# Reshaping a minibinder against the Rho-binding antiterminator

An aspartate juts from an acidic helix of the bacterial Rho-binding antiterminator, with a histidine beside it and more negative side chains a turn away. This surface was the site for an 89-residue minibinder, varied by a script that made each set of substitutions on the best design so far, the baseline. All structures and outcomes here were computed, and none was measured in an experiment.

Target sequence: MNATYQSYRPINCEFHDLLEDLATARRLTRVAYLDDAGTMRRGDGVITDVYARQGEEFLSMDSGETIRLDRLVEVHGQTLASFGNADGCAL

Starting binder: NPGLSREEYEELYRRARDLMRAYRLIRLAGLEERYSEFARKMNLWRVFRIILERGSPSDLREFARAIREAESVEEFIRVMERYFERVLQ

Computed backbone of the complex, before any changes:
């Protein structure tokens, strides 16, 4: 296993809002993310929770999978990279 | 029979989102233990949706006014808990 830990960097608040909206609506969602080995994974499922733990943020899928939010690549046709950093969000 | 106009609903949603974003930062900082047990246990977006789905027209008008007038994340959370309990009865 060649996983490398990276410090969590909070994602853009609009992308985070998208995740919360999808989870609340229980909408079947296409998700692409990088796993611990850096391999692109894709799947369809329902986001069941979006949460924070020890300064990191995660989502849970109905498959039981847990994904740290900064490893997301694309959700529901929207790419994380297109939203930028977490600048400008209200405190 | 809706309790809110489209414009009132949009304003309520924007205000709630701003307050949810503020609470997200509190959680990221590890400070949620200073907030109510309700906030720590509940998904606040899900609570918000349940209030909107189950509230009577008068409940929604009162809820929207209370959210607009909330001056802190603490007050926001108290309003959410109050109306969540009301619509579950």
């Amino acid at each position: 296993m060649n996983a490398t830990y990276q410090s969590y960097r909070p994602i853009n608040c609009e992308f985070h809002d998208l995740l919360e909206d999808l989870a609340t609506a229980r909408r079947l969602t296409r998700v692409a993310y990088l796993d611990d080995a850096g391999t692109m994974r894709r799947g369809d499922g329902v986001i069941t929770d979006v949460y924070a733990r020890q300064g990191e943020e995660f989502l849970s899928m109905d498959s039981g999978e847990t994904i740290r939010l900064d490893r997301l690549v694309e959700v529901h046709g929207q790419t994380l990279a297109s939203f930028g950093n977490a600048d400008g969000c209200a405190l | 029979n809706p309790g809110l106009s489209r414009e009132e609903y949009e304003e309520l949603y924007r205000r709630a989102r701003d307050l949810m974003r503020a609470y997200r930062l509190i959680r990221l900082a590890g400070l949620e233990e200073r907030y109510s047990e309700f906030a720590r246990k509940m998904n606040l977006w899900r609570v918000f949706r349940i209030i909107l789905e189950r509230g009577s027209p008068s409940d929604l008008r009162e809820f929207a006014r209370a959210i607009r007038e909330a001056e802190s994340v603490e007050e926001f959370i108290r309003v959410m808990e109050r109306y969540f309990e009301r619509v579950l009865q």

In the starting model, the binder's first helix set Arg17 and Arg21 against that aspartate, target Asp17, while binder Arg24 and Leu28 reached target Glu57 on a strand. From the binder's third helix, Trp45 and Arg49 rested against target Glu20 and Thr24, respectively.

## Asp18Met and Gly55Leu

According to the structural model, Asp18Met in the first helix and Gly55Leu in a binder loop together increased binding. Asp18 had made no lasting contact, whereas Met18 grazed target Leu91. Binder position 55 had no steady partner before or after. Elsewhere, binder Arg27 gained a salt bridge to target Glu20. This design alone could not divide the credit, and both substitutions entered the baseline.

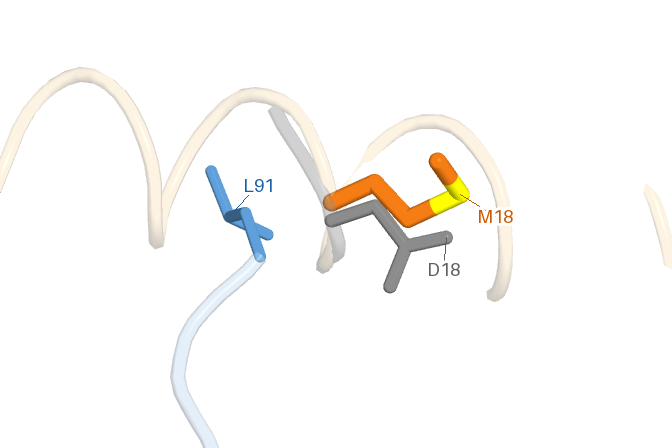
Asp18Met beside target Leu91, with the old side chain in gray, the new one in orange and the target in blue. These views use one predicted model apiece and draw its polar contacts as dashes; some don't hold up in repeat predictions, and the text doesn't count them.

## Arg24Tyr and Trp45Asn

With Arg24Tyr and Trp45Asn, the predicted association seemed to deteriorate sharply. Binder Arg24 had hydrogen-bonded to the backbone of target Ile11, leaned on His16 and formed a salt bridge with Glu57. Binder Trp45 had hydrogen-bonded to target Glu20 and lain against it and Thr24. The variant could not be placed reliably, and either loss might have been responsible. The baseline stayed.

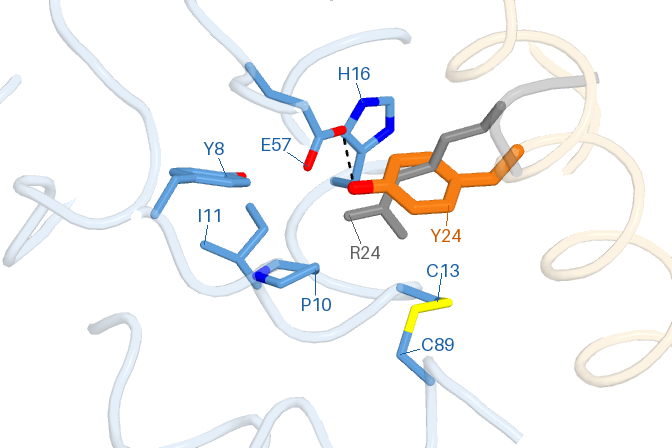
Arg24Tyr with target Ile11, His16 and Glu57 among its neighbors.

## Arg24Tyr and Arg27Tyr

Relative to the baseline, Arg24Tyr with Arg27Tyr made the modelled interaction far weaker. These first-helix arginines had paired with target Glu57 and Glu20, respectively, and neutral tyrosines cannot supply salt bridges. Lost charge pairing was a likely cause, though no dependable pose emerged to show it. Neither substitution was kept.

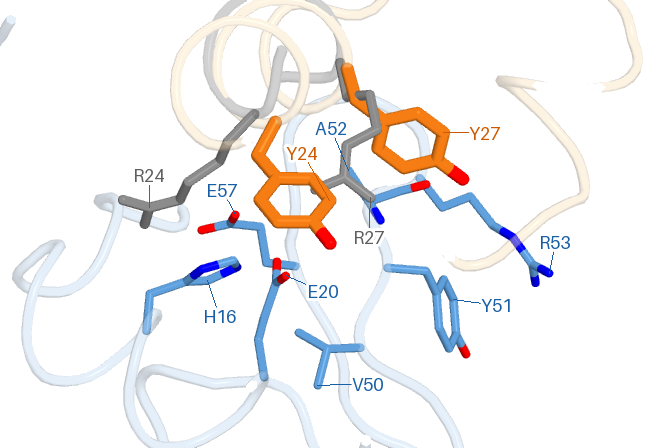
Arg24Tyr and Arg27Tyr laid onto the earlier design's pose, near target His16, Glu20 and Glu57.

## Leu28Arg

Predicted affinity fell steeply from the baseline following Leu28Arg, which was discarded. In the binder's first helix, Leu28 had nestled against target Pro10 and Glu57. Arginine might seem a natural partner for that glutamate, but the binder's placement became uncertain. A long, charged chain probably made a poor replacement for compact, nonpolar packing against the proline.

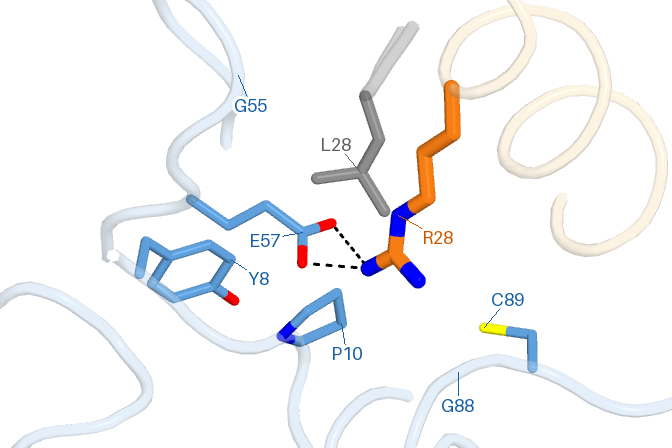
Leu28Arg amid target residues including Tyr8, Pro10 and Glu57.

## Met18Asp

The modelled interface after Met18Asp was plausibly less stable. Restoring the binder's original aspartate removed the light touch on target Leu91, and the binder adopted a different pose. Because Leu55 remained, this design showed that position 18 mattered in its own right. So faint a contact hardly explained the result, and methionine may have helped mainly by removing a negative charge near an acidic target. Met18 stayed.

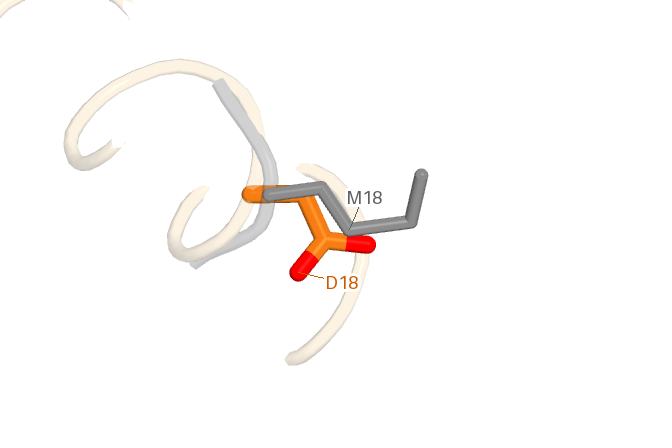
Met18Asp with the old binder laid onto the new pose and no target residue close enough to draw.

## Arg24Leu and Arg46Tyr

The model indicated that Arg24Leu with Arg46Tyr greatly decreased binding. Arg46, in the binder's third helix, had sat near target Arg26, so replacing it could have eased repulsion. Leucine at binder position 24, however, could neither hydrogen-bond to target Ile11 nor pair with Glu57. That loss may have outweighed any relief, but the effects were not separated and the pose was unreliable. Both substitutions were dropped.

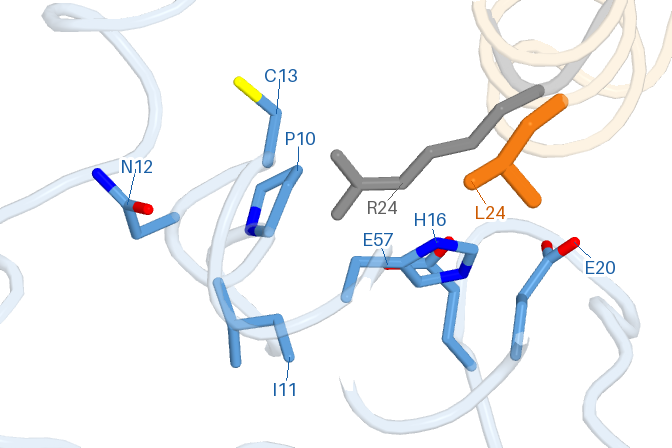
Arg24Leu laid onto the earlier design's pose, near target Ile11, His16 and Glu57.

## Arg21Gln and Arg46Glu

With Arg21Gln and Arg46Glu, the computed association appeared much poorer, and the baseline stood. Binder Arg21 had formed a salt bridge with target Asp17 and touched Leu91. Glutamine lacked the charge for that bridge, while Glu46, although potentially suited to target Arg26, added negative charge near an acidic helix. With no trustworthy pose, neither could be singled out.

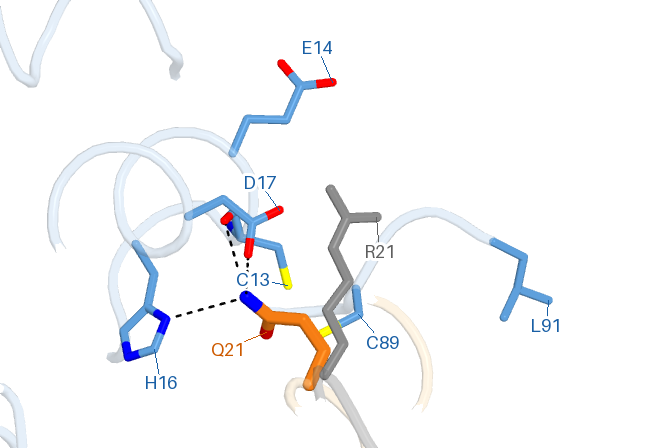
Arg21Gln with target Cys13, Asp17 and Leu91 nearby.

## Arg21Ile

Compared with the baseline, Arg21Ile alone made the predicted interaction far weaker and was rejected. The model found no convincing arrangement for the complex. Isoleucine offered a greasy surface for target Leu91 but nothing for the charge of Asp17, suggesting that the salt bridge was the more valuable contact.

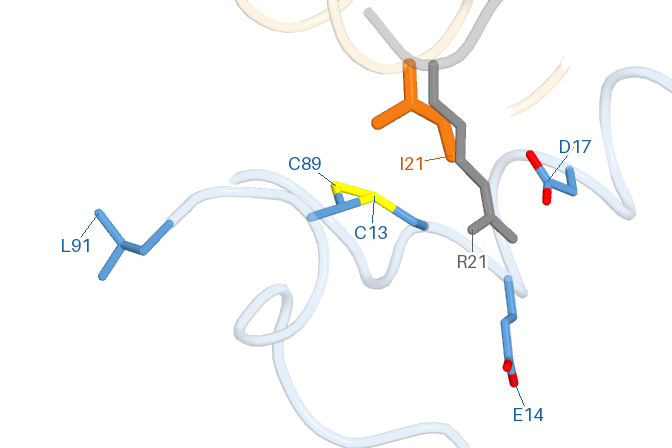
Arg21Ile near target Cys13, Glu14, Asp17 and Leu91.

## Arg21Leu

Expected affinity dropped far below the baseline following Arg21Leu, which was also set aside. Leucine suits a helix better than isoleucine does, yet the pose was again unresolved. Glutamine, isoleucine and leucine all lacked a positive charge to offer target Asp17, the simplest explanation for their shared result.

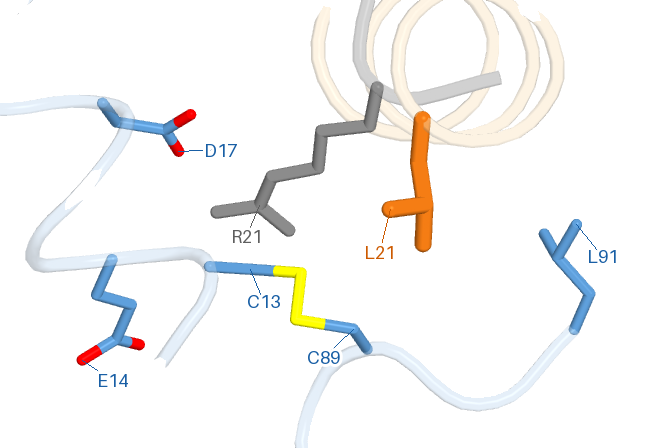
Arg21Leu alongside target Cys13, Glu14, Asp17 and Leu91.

## Trp45Tyr

After Trp45Tyr, the computed interface was plausibly more stable. The binder's tryptophan had hydrogen-bonded to target Glu20 and rested on it and Thr24. Tyrosine instead lay against Asp17 and Glu20 and hydrogen-bonded to Asp17, while binder Asn43 picked up a hydrogen bond to Glu20. The smaller ring and its hydroxyl apparently suited the acidic helix better, and Tyr45 joined the baseline.

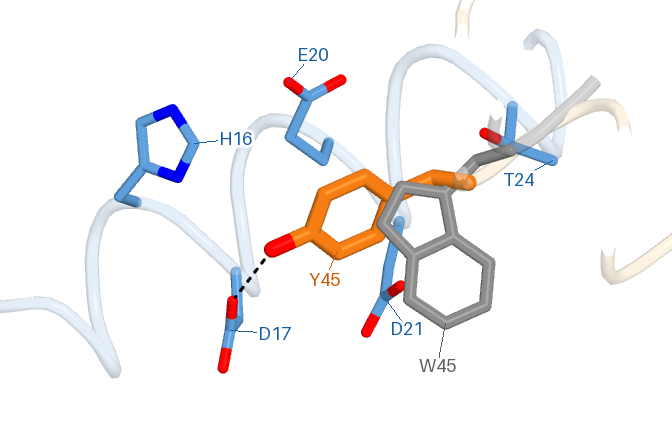
Trp45Tyr with target Asp17, Glu20 and Thr24 among the residues shown.

## Arg24His

In the structural model, Arg24His decreased binding severely and was not retained. No reliable pose remained. Histidine is shorter than arginine and mostly neutral, so it probably could not span the target's Ile11 backbone and Glu57. This single substitution supported what the tyrosine and leucine pairs had only suggested: binder position 24 seemed to need arginine's reach and charge.

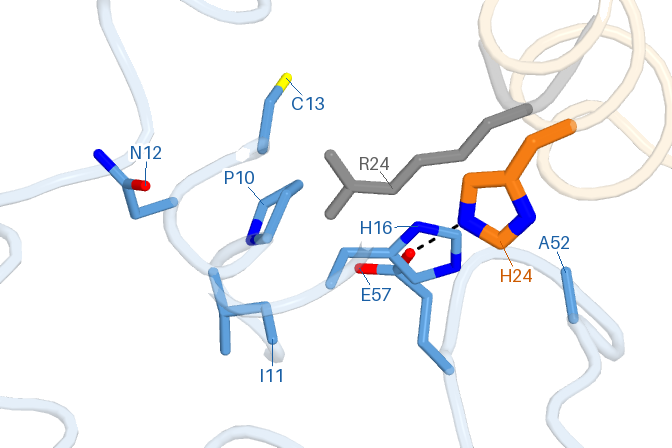
Arg24His near target Ile11, His16 and Glu57.

## Tyr45Arg

With Tyr45Arg, the predicted association seemed to deteriorate markedly. The new arginine formed salt bridges with target Asp17 and Asp21 and lay against Glu20 and Asp21. However, the tyrosine's ring and hydroxyl were gone, and binder Arg17 lost its own bridge to Asp21. The arginines may have competed for the same acids while giving up useful aromatic packing. Tyr45 remained.

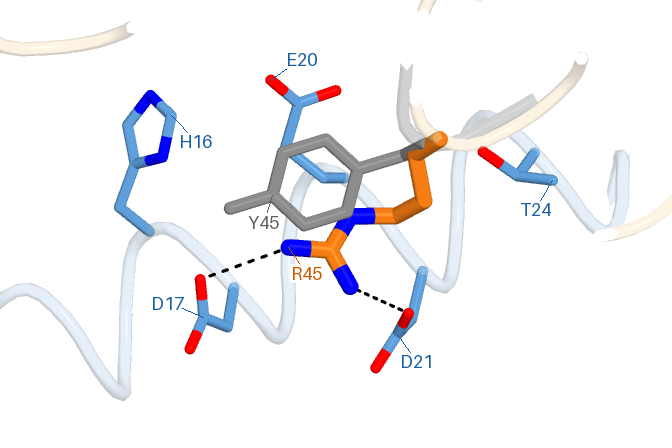
Tyr45Arg beside target Asp17, Glu20 and Asp21.

## Arg27Leu

Relative to the baseline, Arg27Leu made the modelled interaction stronger and was carried forward. By this stage binder Arg27 no longer bridged to target Glu20 and only brushed Val50, Tyr51 and Ala52. Leucine just skimmed Ala52, so contacts did little to explain the gain. Perhaps it helped to remove a flexible, unpaired charge beside a fairly nonpolar patch.

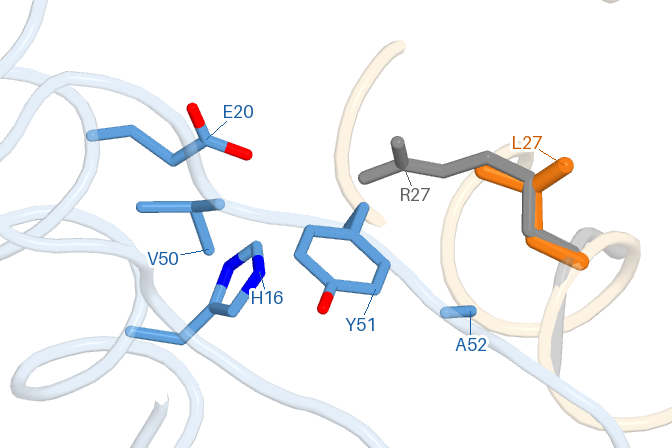
Arg27Leu near target Glu20, Val50, Tyr51 and Ala52.

## Leu27Arg and Tyr35Phe

The predicted interface after Leu27Arg and Tyr35Phe was plausibly less stable, so neither was adopted. The restored arginine made only glancing contact with target Tyr51 and Ala52, and binder loop position 35 had no steady partner with either ring. Undoing the previous gain could account for the decline, although a contribution from Phe35 could not be excluded.

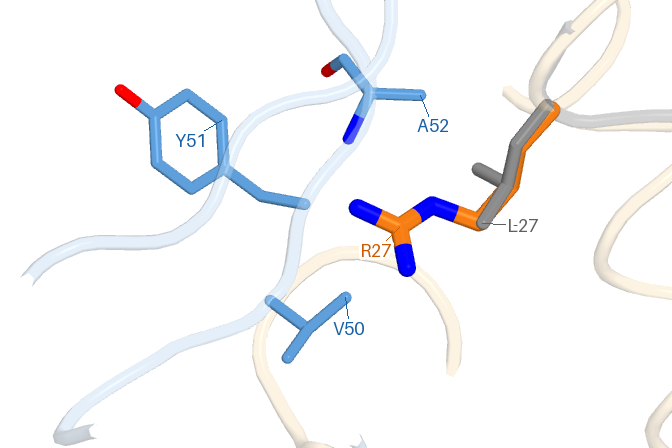
Leu27Arg with target Val50, Tyr51 and Ala52.

## Leu28Tyr

Computed affinity decreased greatly against the baseline following Leu28Tyr. The tyrosine still met target Pro10, but traded leucine's contact with Glu57 for the target's loop residues Tyr8 and Gly55. Taken with the earlier arginine, this suggested a spot that disfavored larger, more polar side chains. The binder kept Leu28.

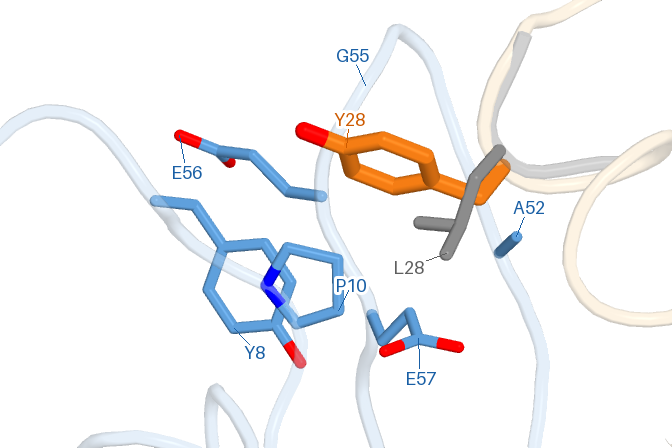
Leu28Tyr among target Tyr8, Pro10, Gly55 and Glu57.

## Met42Gln

According to the model, Met42Gln left binding essentially unaffected. Neither side chain at this binder loop position made lasting contact with the target, which probably explained the indifference. The baseline retained Met42.

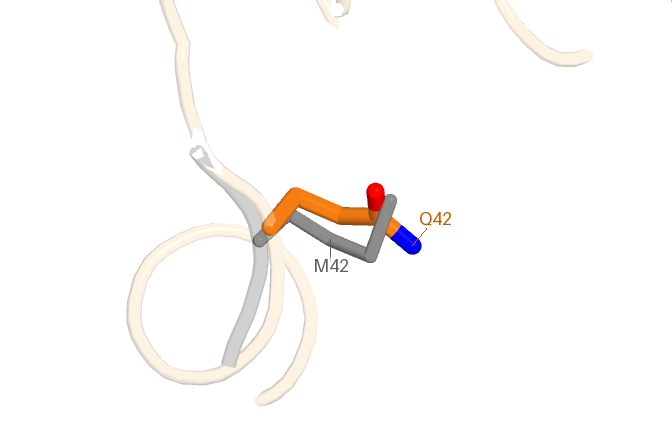
Met42Gln, with no target residue near enough to be drawn.

## The final design and what the target favored

The best design carried Asp18Met, Arg27Leu, Trp45Tyr and Gly55Leu. It was predicted to bind far better than the starting binder, with a confidently modelled interface.

Final binder: NPGLSREEYEELYRRARMLMRAYRLILLAGLEERYSEFARKMNLYRVFRIILERLSPSDLREFARAIREAESVEEFIRVMERYFERVLQ

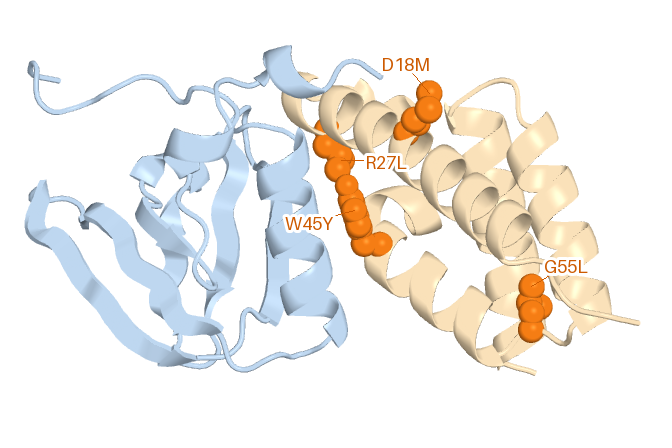
The whole final complex, with the target pale blue, the binder pale orange and side chains that differ from the start as orange spheres.

The predictions favored first-helix arginines with specific partners: binder Arg17 with target Asp17 and Asp21, Arg21 with Asp17, and Arg24 with Glu57 and the Ile11 backbone. They also favored a compact, nonpolar Leu28 against target Pro10 and Glu57, and an aromatic hydrogen-bond donor, Tyr45, across target His16, Asp17 and Glu20. Binder Asn43 and Arg49 added contacts with target Glu20 and Thr24, although, like Arg17, they were never varied. At the fringe, methionine at binder position 18 and leucine at 27 were preferred to the original charged residues.

The changes to avoid, by these predictions, were replacing Arg21 or Arg24, enlarging Leu28 and putting arginine at position 45. Even on this acidic surface, positive charge appeared useful only where it could reach a partner without displacing good packing or another salt bridge.